Replacements in an antibody Fv designed against an EthD domain-containing protein

The target was an EthD domain-containing protein from leotiomyceta: MTSTRQPQQLYAITIFGYKKEGMDEKEYHDYVSKSHAGHLKALLAKNHIVSYTMQHNTSQTRALLGQIHPGITAEKEADCDMVVQIVFRDIQDYLRVRQDPHWINVVNPDHVNFADGKRTKFVTGWYEIHVTNGLVVSK

The starting Fv, with VH and VL each numbered sequentially, was: VH: QVQLVQSGAEVKKPGASVKVSCKASGYTFTIYLMHWVRQAPGQGLEWMGYISPLNGDTKYNEKFKGKATMTSDTSASTAYMELSSLRSDDTAVYYCARGLEVGGNIFAYWGQGTTVTVSS VL: DIVMTQSPSTLSASVGDRVTITCKASQSIDYKLAWYQQKPGKAPKLLISDADDLQSGVPSRFSGSGSGTEFTLTISSLQPDDFATYFCQQHLYPPLTFGQGTKLEIK

In silico complex, binder last:
Amino acid sequence: MTSTRQPQQLYAITIFGYKKEGMDEKEYHDYVSKSHAGHLKALLAKNHIVSYTMQHNTSQTRALLGQIHPGITAEKEADCDMVVQIVFRDIQDYLRVRQDPHWINVVNPDHVNFADGKRTKFVTGWYEIHVTNGLVVSK
Amino acid sequence: QVQLVQSGAEVKKPGASVKVSCKASGYTFTIYLMHWVRQAPGQGLEWMGYISPLNGDTKYNEKFKGKATMTSDTSASTAYMELSSLRSDDTAVYYCARGLEVGGNIFAYWGQGTTVTVSS
Amino acid sequence: DIVMTQSPSTLSASVGDRVTITCKASQSIDYKLAWYQQKPGKAPKLLISDADDLQSGVPSRFSGSGSGTEFTLTISSLQPDDFATYFCQQHLYPPLTFGQGTKLEIK
């Protein structure tokens, strides 16, 4: 196989984030959603990032898990406060973000205002969309 | 393996300029910042700035703005730092250093250092 | 600028001693602190990143701790190879700044 990734082939980095100790839950989620995302989203769009999404795991939304899986044990429940996905066609697009002066001097340092960075975990993978906006994706 | 090999020692007179090179190997040159750090004789370490070889962007410590000019040559995998209008207090060892991570500020790999001596 | 202050400036110790070097930041840097070792005539060597993450190939007798404004580097049982100068460095954001250094000498 040649080094040809398909132009439509998608990849993601998924980030499992944790709230800084002592920070109020609502304050954390508001900060990440508004302030932190506000620093980053234009830079991602400029670099052709396909998607930037956040899943906010709160005490209220965690209760939904008990309705889906009654009797679920704590060891089966993920304990992260945030799941972020950044979707790209080419890893070079994300690497350009990481070298941008705005990332280096604004976005990256901002993590100390909300994140327990020592607990943060990462995974990369290829990414597929089967349903979006309520519609089945053909292909 | 990552290697940073710097140009040899220089002896200069006040008012001259010097250009130090740092040739990189063992990694993709363009995706990591290249930092420059100086150490005057018997002194501590001072960060001078960085260049991104990907796009040519630089960030200088204010102390060295106007003194240092950082450039790179992607085809030669080489970073450069030029010091202008040399004075005796520019006498130091100058290191290039690569970050641990892409876009990072932790100095994982260092060149061997280039001694610049400015004597009247 | 974030000022990094190390103590002591010079430390005399014997092989086998437990030694501790302190680094203070003028403002919180969270865990964004690195430690370097430098021997005479050599470039610095990264020992620890992010306050307590030991770099590959660095002996386990080295450890780091701290967060916020106060950090320590500890060598649990000093070896002959450990006599060197040690620097802390904040890596939160530019200008990146180092402590003034701690020279560890044989007693």

Every structure and binding outcome described here was predicted by computation, and none was measured.

Trial 1 made the replacements VH S52→L and VL D53→K. The serine had hydrogen-bonded to target Q99, and the aspartate had formed a salt bridge with target K118. The predicted binding outlook was strongly negative compared with the start, which remained the parent sequence. The variant could not be placed reliably on the target. Leucine has no hydroxyl and lysine would repel another lysine, so either change could have been responsible.

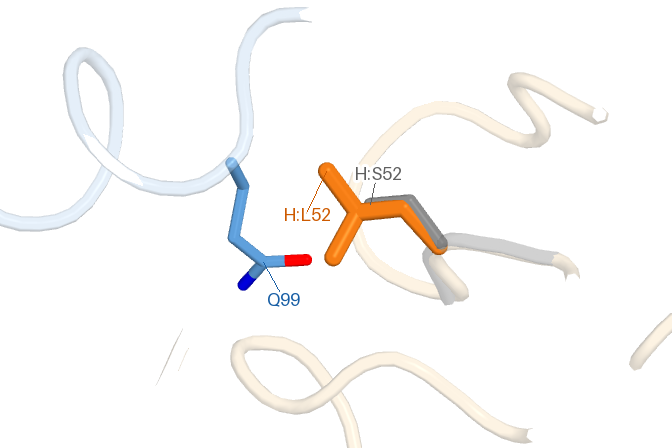
VH S52→L near target Q99, overlaid on the parent's pose, with the old side chain gray, the new one orange and the target blue. The close-ups each come from a single predicted structure, whose polar contacts are dashed; the text counts only contacts that most of the models share.

Trial 2 combined VL Y31→N with VL P94→V. The tyrosine had rested against target G117 and K118, while the proline only grazed target N105. Basically, the pair pushed predicted binding sharply downward. No dependable pose emerged. A small polar asparagine may have been a poor substitute for a broad ring against that loop, though the valine's share was unknown.

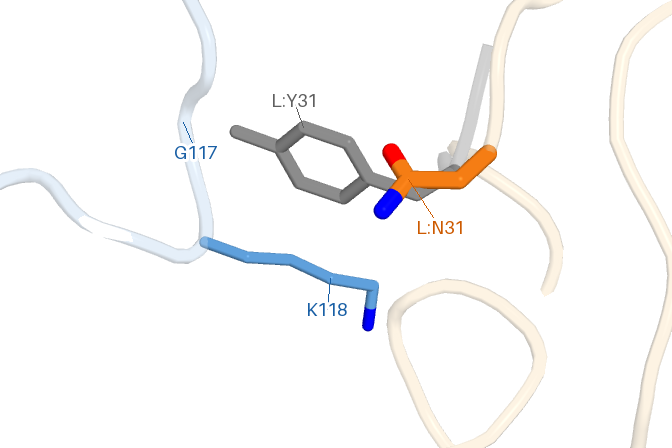
VL Y31→N beside target G117 and K118.

Trial 3 introduced VH I31→F and VL Y93→A. The isoleucine had made a backbone hydrogen bond with target Q99, and the tyrosine had lain against target P109. Relative to the parent sequence, the modelled interaction was neither stronger nor weaker, and the pair was not kept. Both contacts survived, and the phenylalanine reached target L95. VH L33 also met target Q99, and VH V102 gained packing and a backbone hydrogen bond with target R98. These additions may have been offset by the loss of the tyrosine ring.

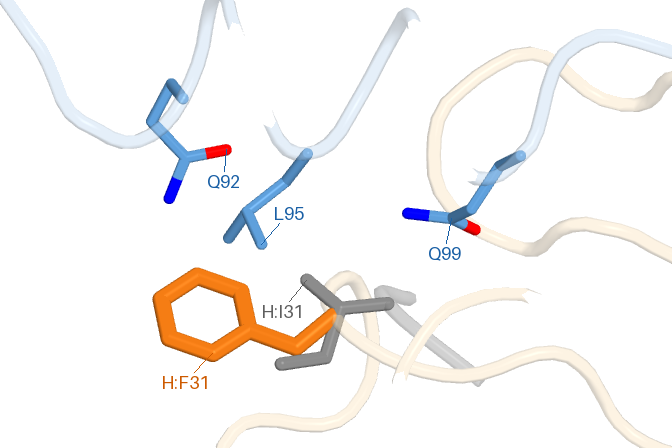
VH I31→F with target Q92, L95 and Q99.

Trial 4 tested VH V102→I and VL K32→Y, at positions touching target L95 and V112, respectively. The prediction read as a loss for binding. Both new residues kept those partners, but VH D57 now sat close to target D100. Repulsion between the aspartates or a poorer fit of the larger isoleucine was possible, but the contacts did not settle the cause.

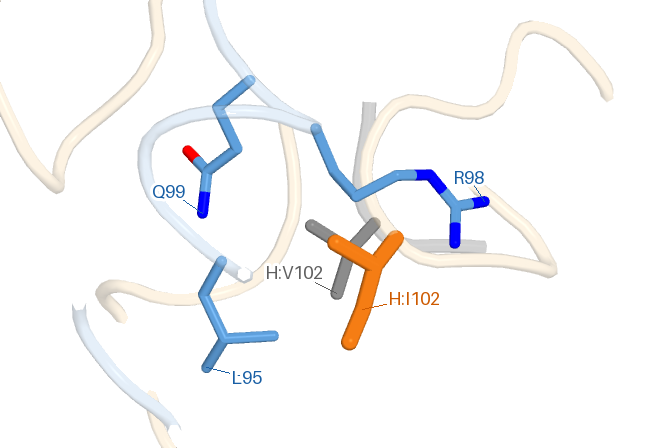
VH V102→I with target L95, R98 and Q99.

Trial 5 paired VH N105→F with VL Y31→F. The asparagine had brushed target I104, and the tyrosine had covered target G117 and K118. The variant's predicted engagement with the target faded. Its placement was uncertain, so the cost of added bulk in VH could not be told apart from that of a missing hydroxyl in VL.

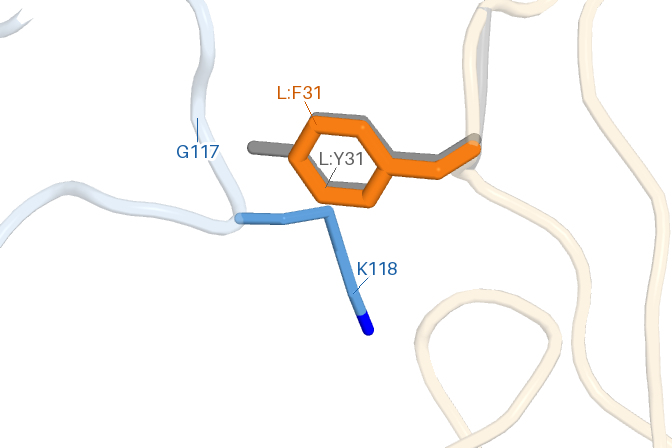
VL Y31→F beside target G117 and K118.

Trial 6 made VL K32→F and VL D53→T. The lysine had leaned on target V112, and the aspartate had paired with target K118. Computationally, this binder bound far less favorably than the parent sequence. It had no trustworthy pose. As in trial 1, VL position 53 had lost its negative charge, which made the missing salt bridge a reasonable suspect.

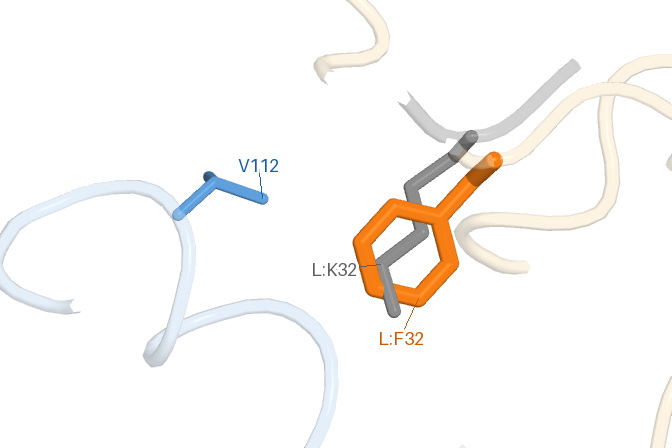
VL K32→F next to target V112.

Trial 7 brought together VL D52→L and VL L92→N. The aspartate had formed another salt bridge to target K118, and the leucine had nestled against target P109 and V112. The computed outlook for binding was strongly negative, and the complex could not be modelled with confidence. Both replacements plausibly mismatched their surroundings, putting a hydrocarbon beside a charge and a polar amide on a nonpolar patch.

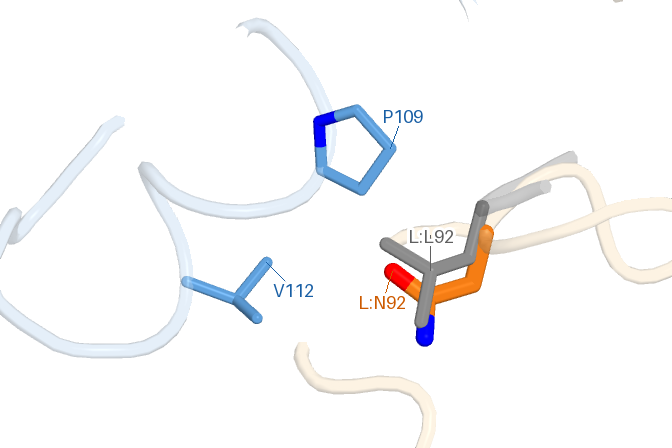
VL L92→N overlaid on the parent's pose, with target P109 and V112.

Trial 8 tried VL Y31→M and VL D50→P. The tyrosine had packed against target G117 and K118, and the aspartate had shared a backbone hydrogen bond with that same lysine. Together they drove expected binding steeply downward. No reliable arrangement was found. Proline restricts the backbone and could have distorted its loop, while flexible methionine lacks the flat face of a ring.

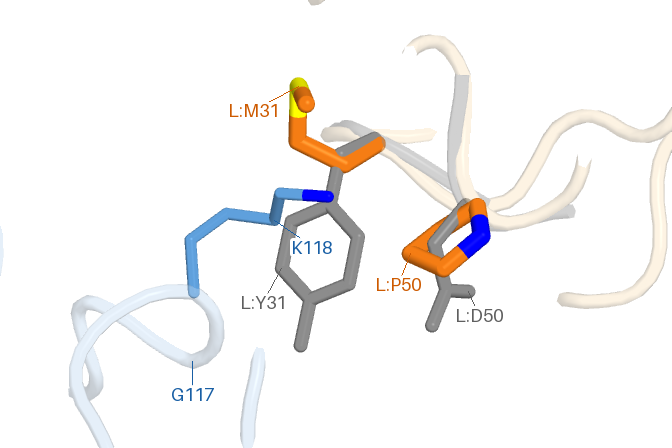
VL Y31→M and VL D50→P overlaid on the parent's pose, with target G117 and K118.

Trial 9 made VL D52→E, at a salt bridge to target K118, and VL Y93→R, at a contact with target P109. The predicted interaction was weaker than the parent's. Arginine still lay against the proline and VL P94 gained contact with target I104, but glutamate only skimmed target K118. This suggested that the salt bridge depended on side-chain length as well as charge, although the arginine may also have hurt.

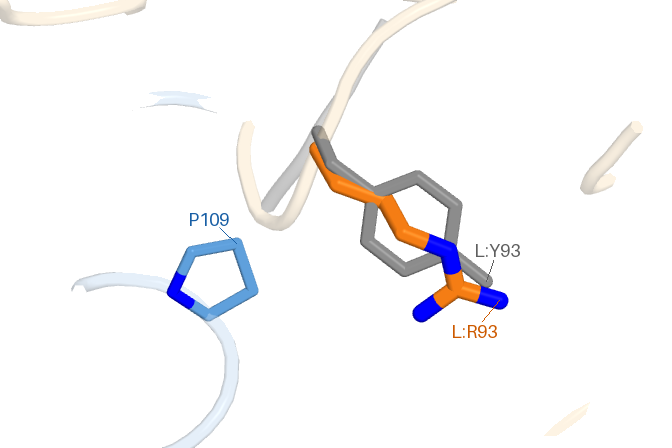
VL Y93→R next to target P109.

Trial 10 introduced VH I31→T and VH N55→T. The isoleucine had made a backbone hydrogen bond with target Q99, which the asparagine touched only lightly. In the prediction this was a gain for binding, and the variant became the parent sequence. VH T31 kept the bond, and VH T55 grazed target R96 and Q99. VH L33 now packed against target Q99, and VH V102 formed a backbone hydrogen bond with target R98. Closer seating on this helix may have outweighed the approach of VH D57 to target D100.

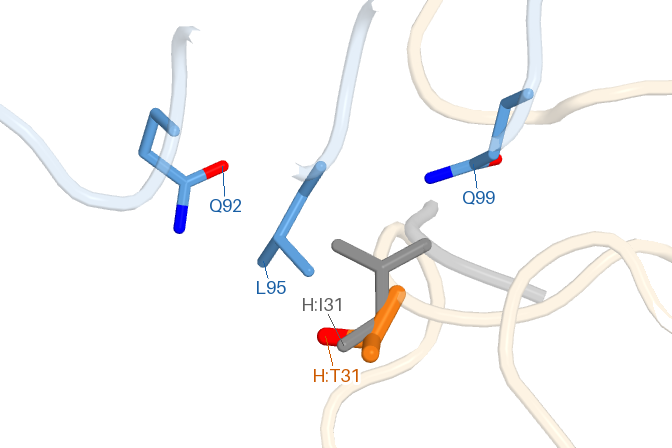
VH I31→T with target Q92, L95 and Q99.

Trial 11 applied VH N105→D and VL D52→G to the new parent. The asparagine had made glancing contact with target I104, and the aspartate had bridged to target K118. Modelled engagement with the target faded. VH D105 found no steady partner, and VL G52 hardly reached the lysine. Losing the salt bridge seemed the simplest explanation, though an unpaired charge near a nonpolar residue could have contributed.

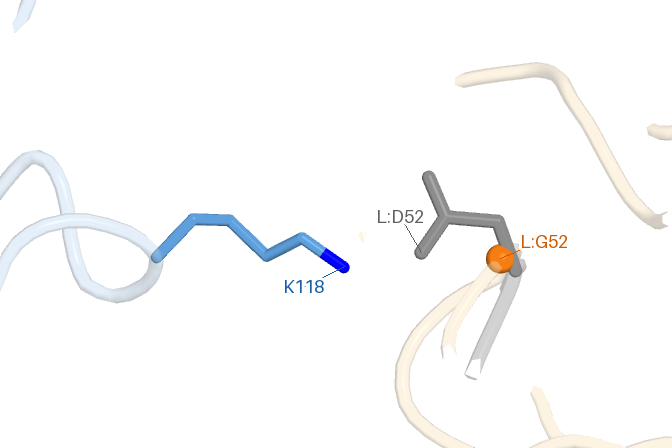
VL D52→G near target K118.

Trial 12 changed two neighbors, VH Y32→F and VH L33→K. The tyrosine had just reached target Q99, whereas the leucine had pressed against target Q99 and I104. Computationally, the variant bound much less favorably than its parent. Phenylalanine kept the light touch, but lysine retained only target I104, and VH Y50 lost its packing there. A charge probably disrupted this hydrophobic cluster, and the withdrawal of VH D57 from target D100 did not make up for it.

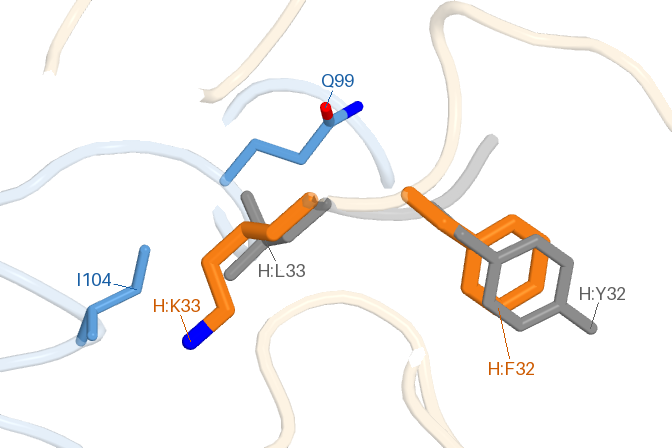
VH L33→K and VH Y32→F with target Q99 and I104.

Trial 13 combined VH S52→L with VL Y31→F, altering a hydrogen-bond partner of target Q99 and the ring on target G117 and K118. The predicted binding outlook was strongly negative. Phenylalanine preserved the ring's contacts. Leucine touched target Q99 without bonding to it, and VH T30, L33 and L54 all lost their hold on that glutamine. A new salt bridge from VH E101 to target R98 did not compensate. The pattern suggested that leucine crowded a site suited to a small polar residue.

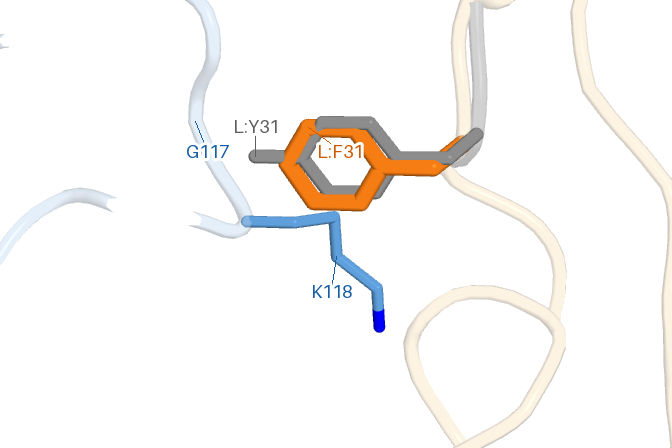
VL Y31→F with target G117 and K118.

Trial 14 tested VH T55→A and VL P94→A. Both old residues had been marginal contacts, the threonine with target R96 and Q99 and the proline with target N105. The pair pushed predicted binding upward and was carried forward. VH A55 had no steady partner, while VL A94 still brushed target N105. VH Y50 gained a hydrogen bond to that asparagine, and VH D57 moved clear of target D100. Either shift might have helped, despite VH L33 losing contact with target Q99.

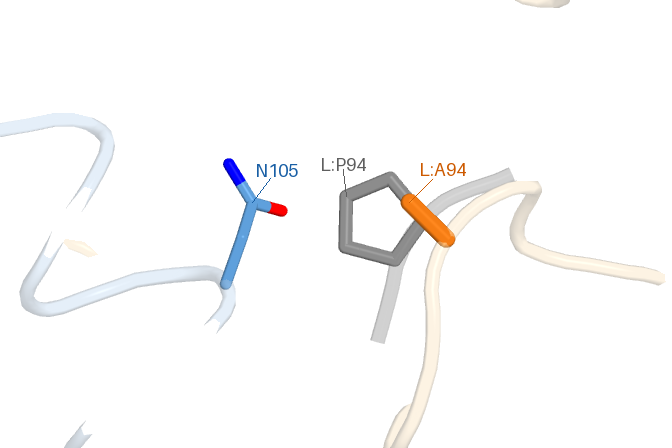
VL P94→A near target N105.

Trial 15 made VH A55→T and VL K32→Y. Neither old residue touched the target steadily in the current parent. The modelled interaction came out about as strong as before, so the parent sequence stayed. Tyrosine settled on target V112, threonine again skimmed target R96 and Q99, and VH L33 regained target Q99. However, VH Y50 lost its bond to target N105, and VH D57 returned toward target D100. The gains and losses may have cancelled.

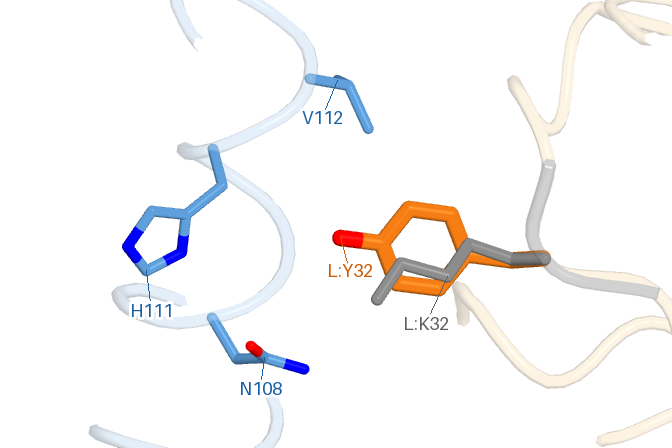
VL K32→Y with target N108, H111 and V112.

Trial 16 paired VH K59→Q with VL K32→Y. The VH lysine had rested against target N105, while the VL lysine had no steady partner. The computed result was a gain for binding, and both replacements entered the parent sequence. Glutamine hydrogen-bonded to target N105 in place of VH Y50, and tyrosine covered target V112. Once more VH L33 met target Q99 and VH D57 neared target D100. The pairing of two amides was a plausible source of the gain, but this variant also differed from trial 15 at VH position 55, so the glutamine's effect was not isolated.

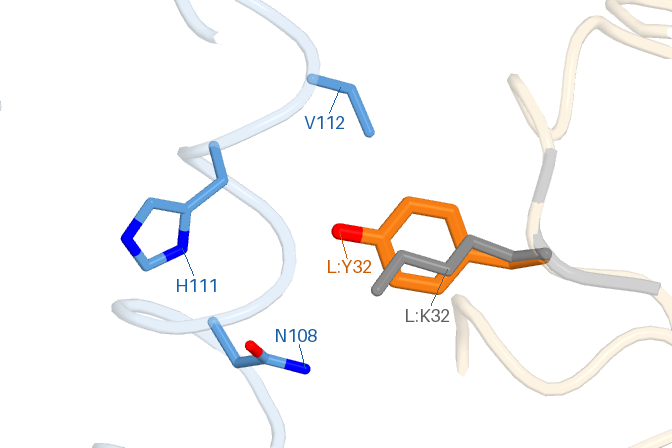
VL K32→Y beside target N108, H111 and V112.

Trial 17 introduced VL Y31→F and VL Y93→E. The first tyrosine had lain on target G117 and K118, the second on target P109. The variant's predicted engagement faded, and it was not kept. Phenylalanine held the same contacts, but glutamate made no lasting one. A carboxylate probably suited the nonpolar proline poorly, although a cost from the missing hydroxyl at VL position 31 could not be excluded.

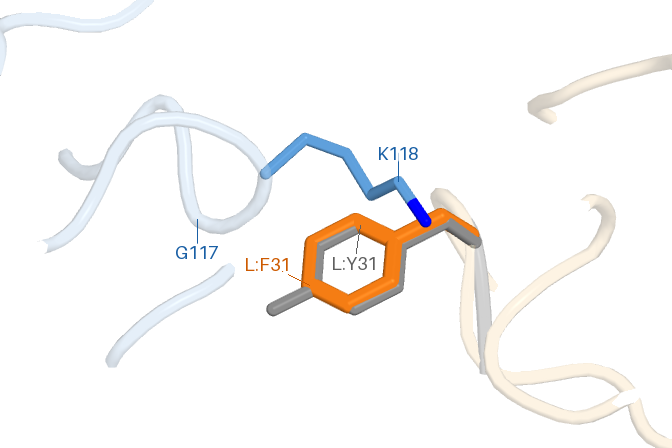
VL Y31→F near target G117 and K118.

The best design overall came from trial 16 and carried VH I31→T, N55→A and K59→Q with VL K32→Y and P94→A. It had a confidently modelled interface and was predicted to bind far better than the start.

Its sequence was: VH: QVQLVQSGAEVKKPGASVKVSCKASGYTFTTYLMHWVRQAPGQGLEWMGYISPLAGDTQYNEKFKGKATMTSDTSASTAYMELSSLRSDDTAVYYCARGLEVGGNIFAYWGQGTTVTVSS VL: DIVMTQSPSTLSASVGDRVTITCKASQSIDYYLAWYQQKPGKAPKLLISDADDLQSGVPSRFSGSGSGTEFTLTISSLQPDDFATYFCQQHLYAPLTFGQGTKLEIK

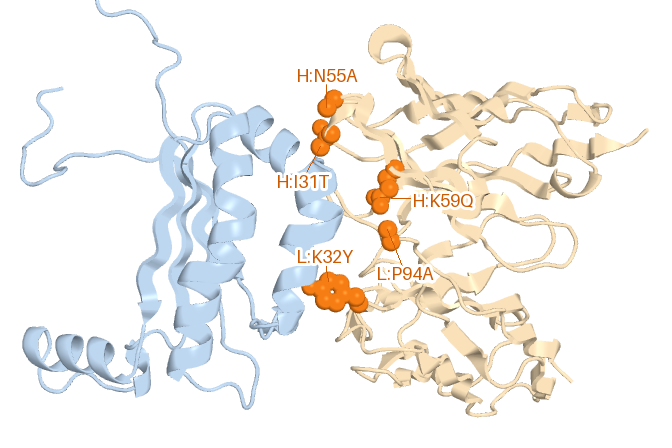
The whole final complex, with the target pale blue, the binder pale orange and side chains that differ from the start as orange spheres.

Taken together, the predictions favored a binder anchored around target Q99 and K118. The glutamine took backbone hydrogen bonds from VH T30 and T31 and a hydrogen bond from the small VH S52, with nonpolar VH L33, L54 and V102 packed around it. The lysine was best served by aspartates at VL positions 50, 52 and 53 and a tyrosine at VL position 31. Nearby, VL D30 paired with target K20, though that position was never varied.

Between those anchors, the predictions favored hydrophobic or aromatic cover: VH L33 and Y50 on target I104, and VL Y32, L92 and Y93 across target P109 and V112. The best design also offered target N105 a neutral hydrogen-bond partner in VH Q59, and had small alanines at the marginal VH position 55 and VL position 94.

The predictions disfavored variants with bulk at VH position 52, a charge at VH position 33 or VL position 93, a polar residue at VL position 92, or any tested replacement of VL Y31 or the aspartates around target K118. Because replacements always came in pairs, each of these single-position preferences remained an inference.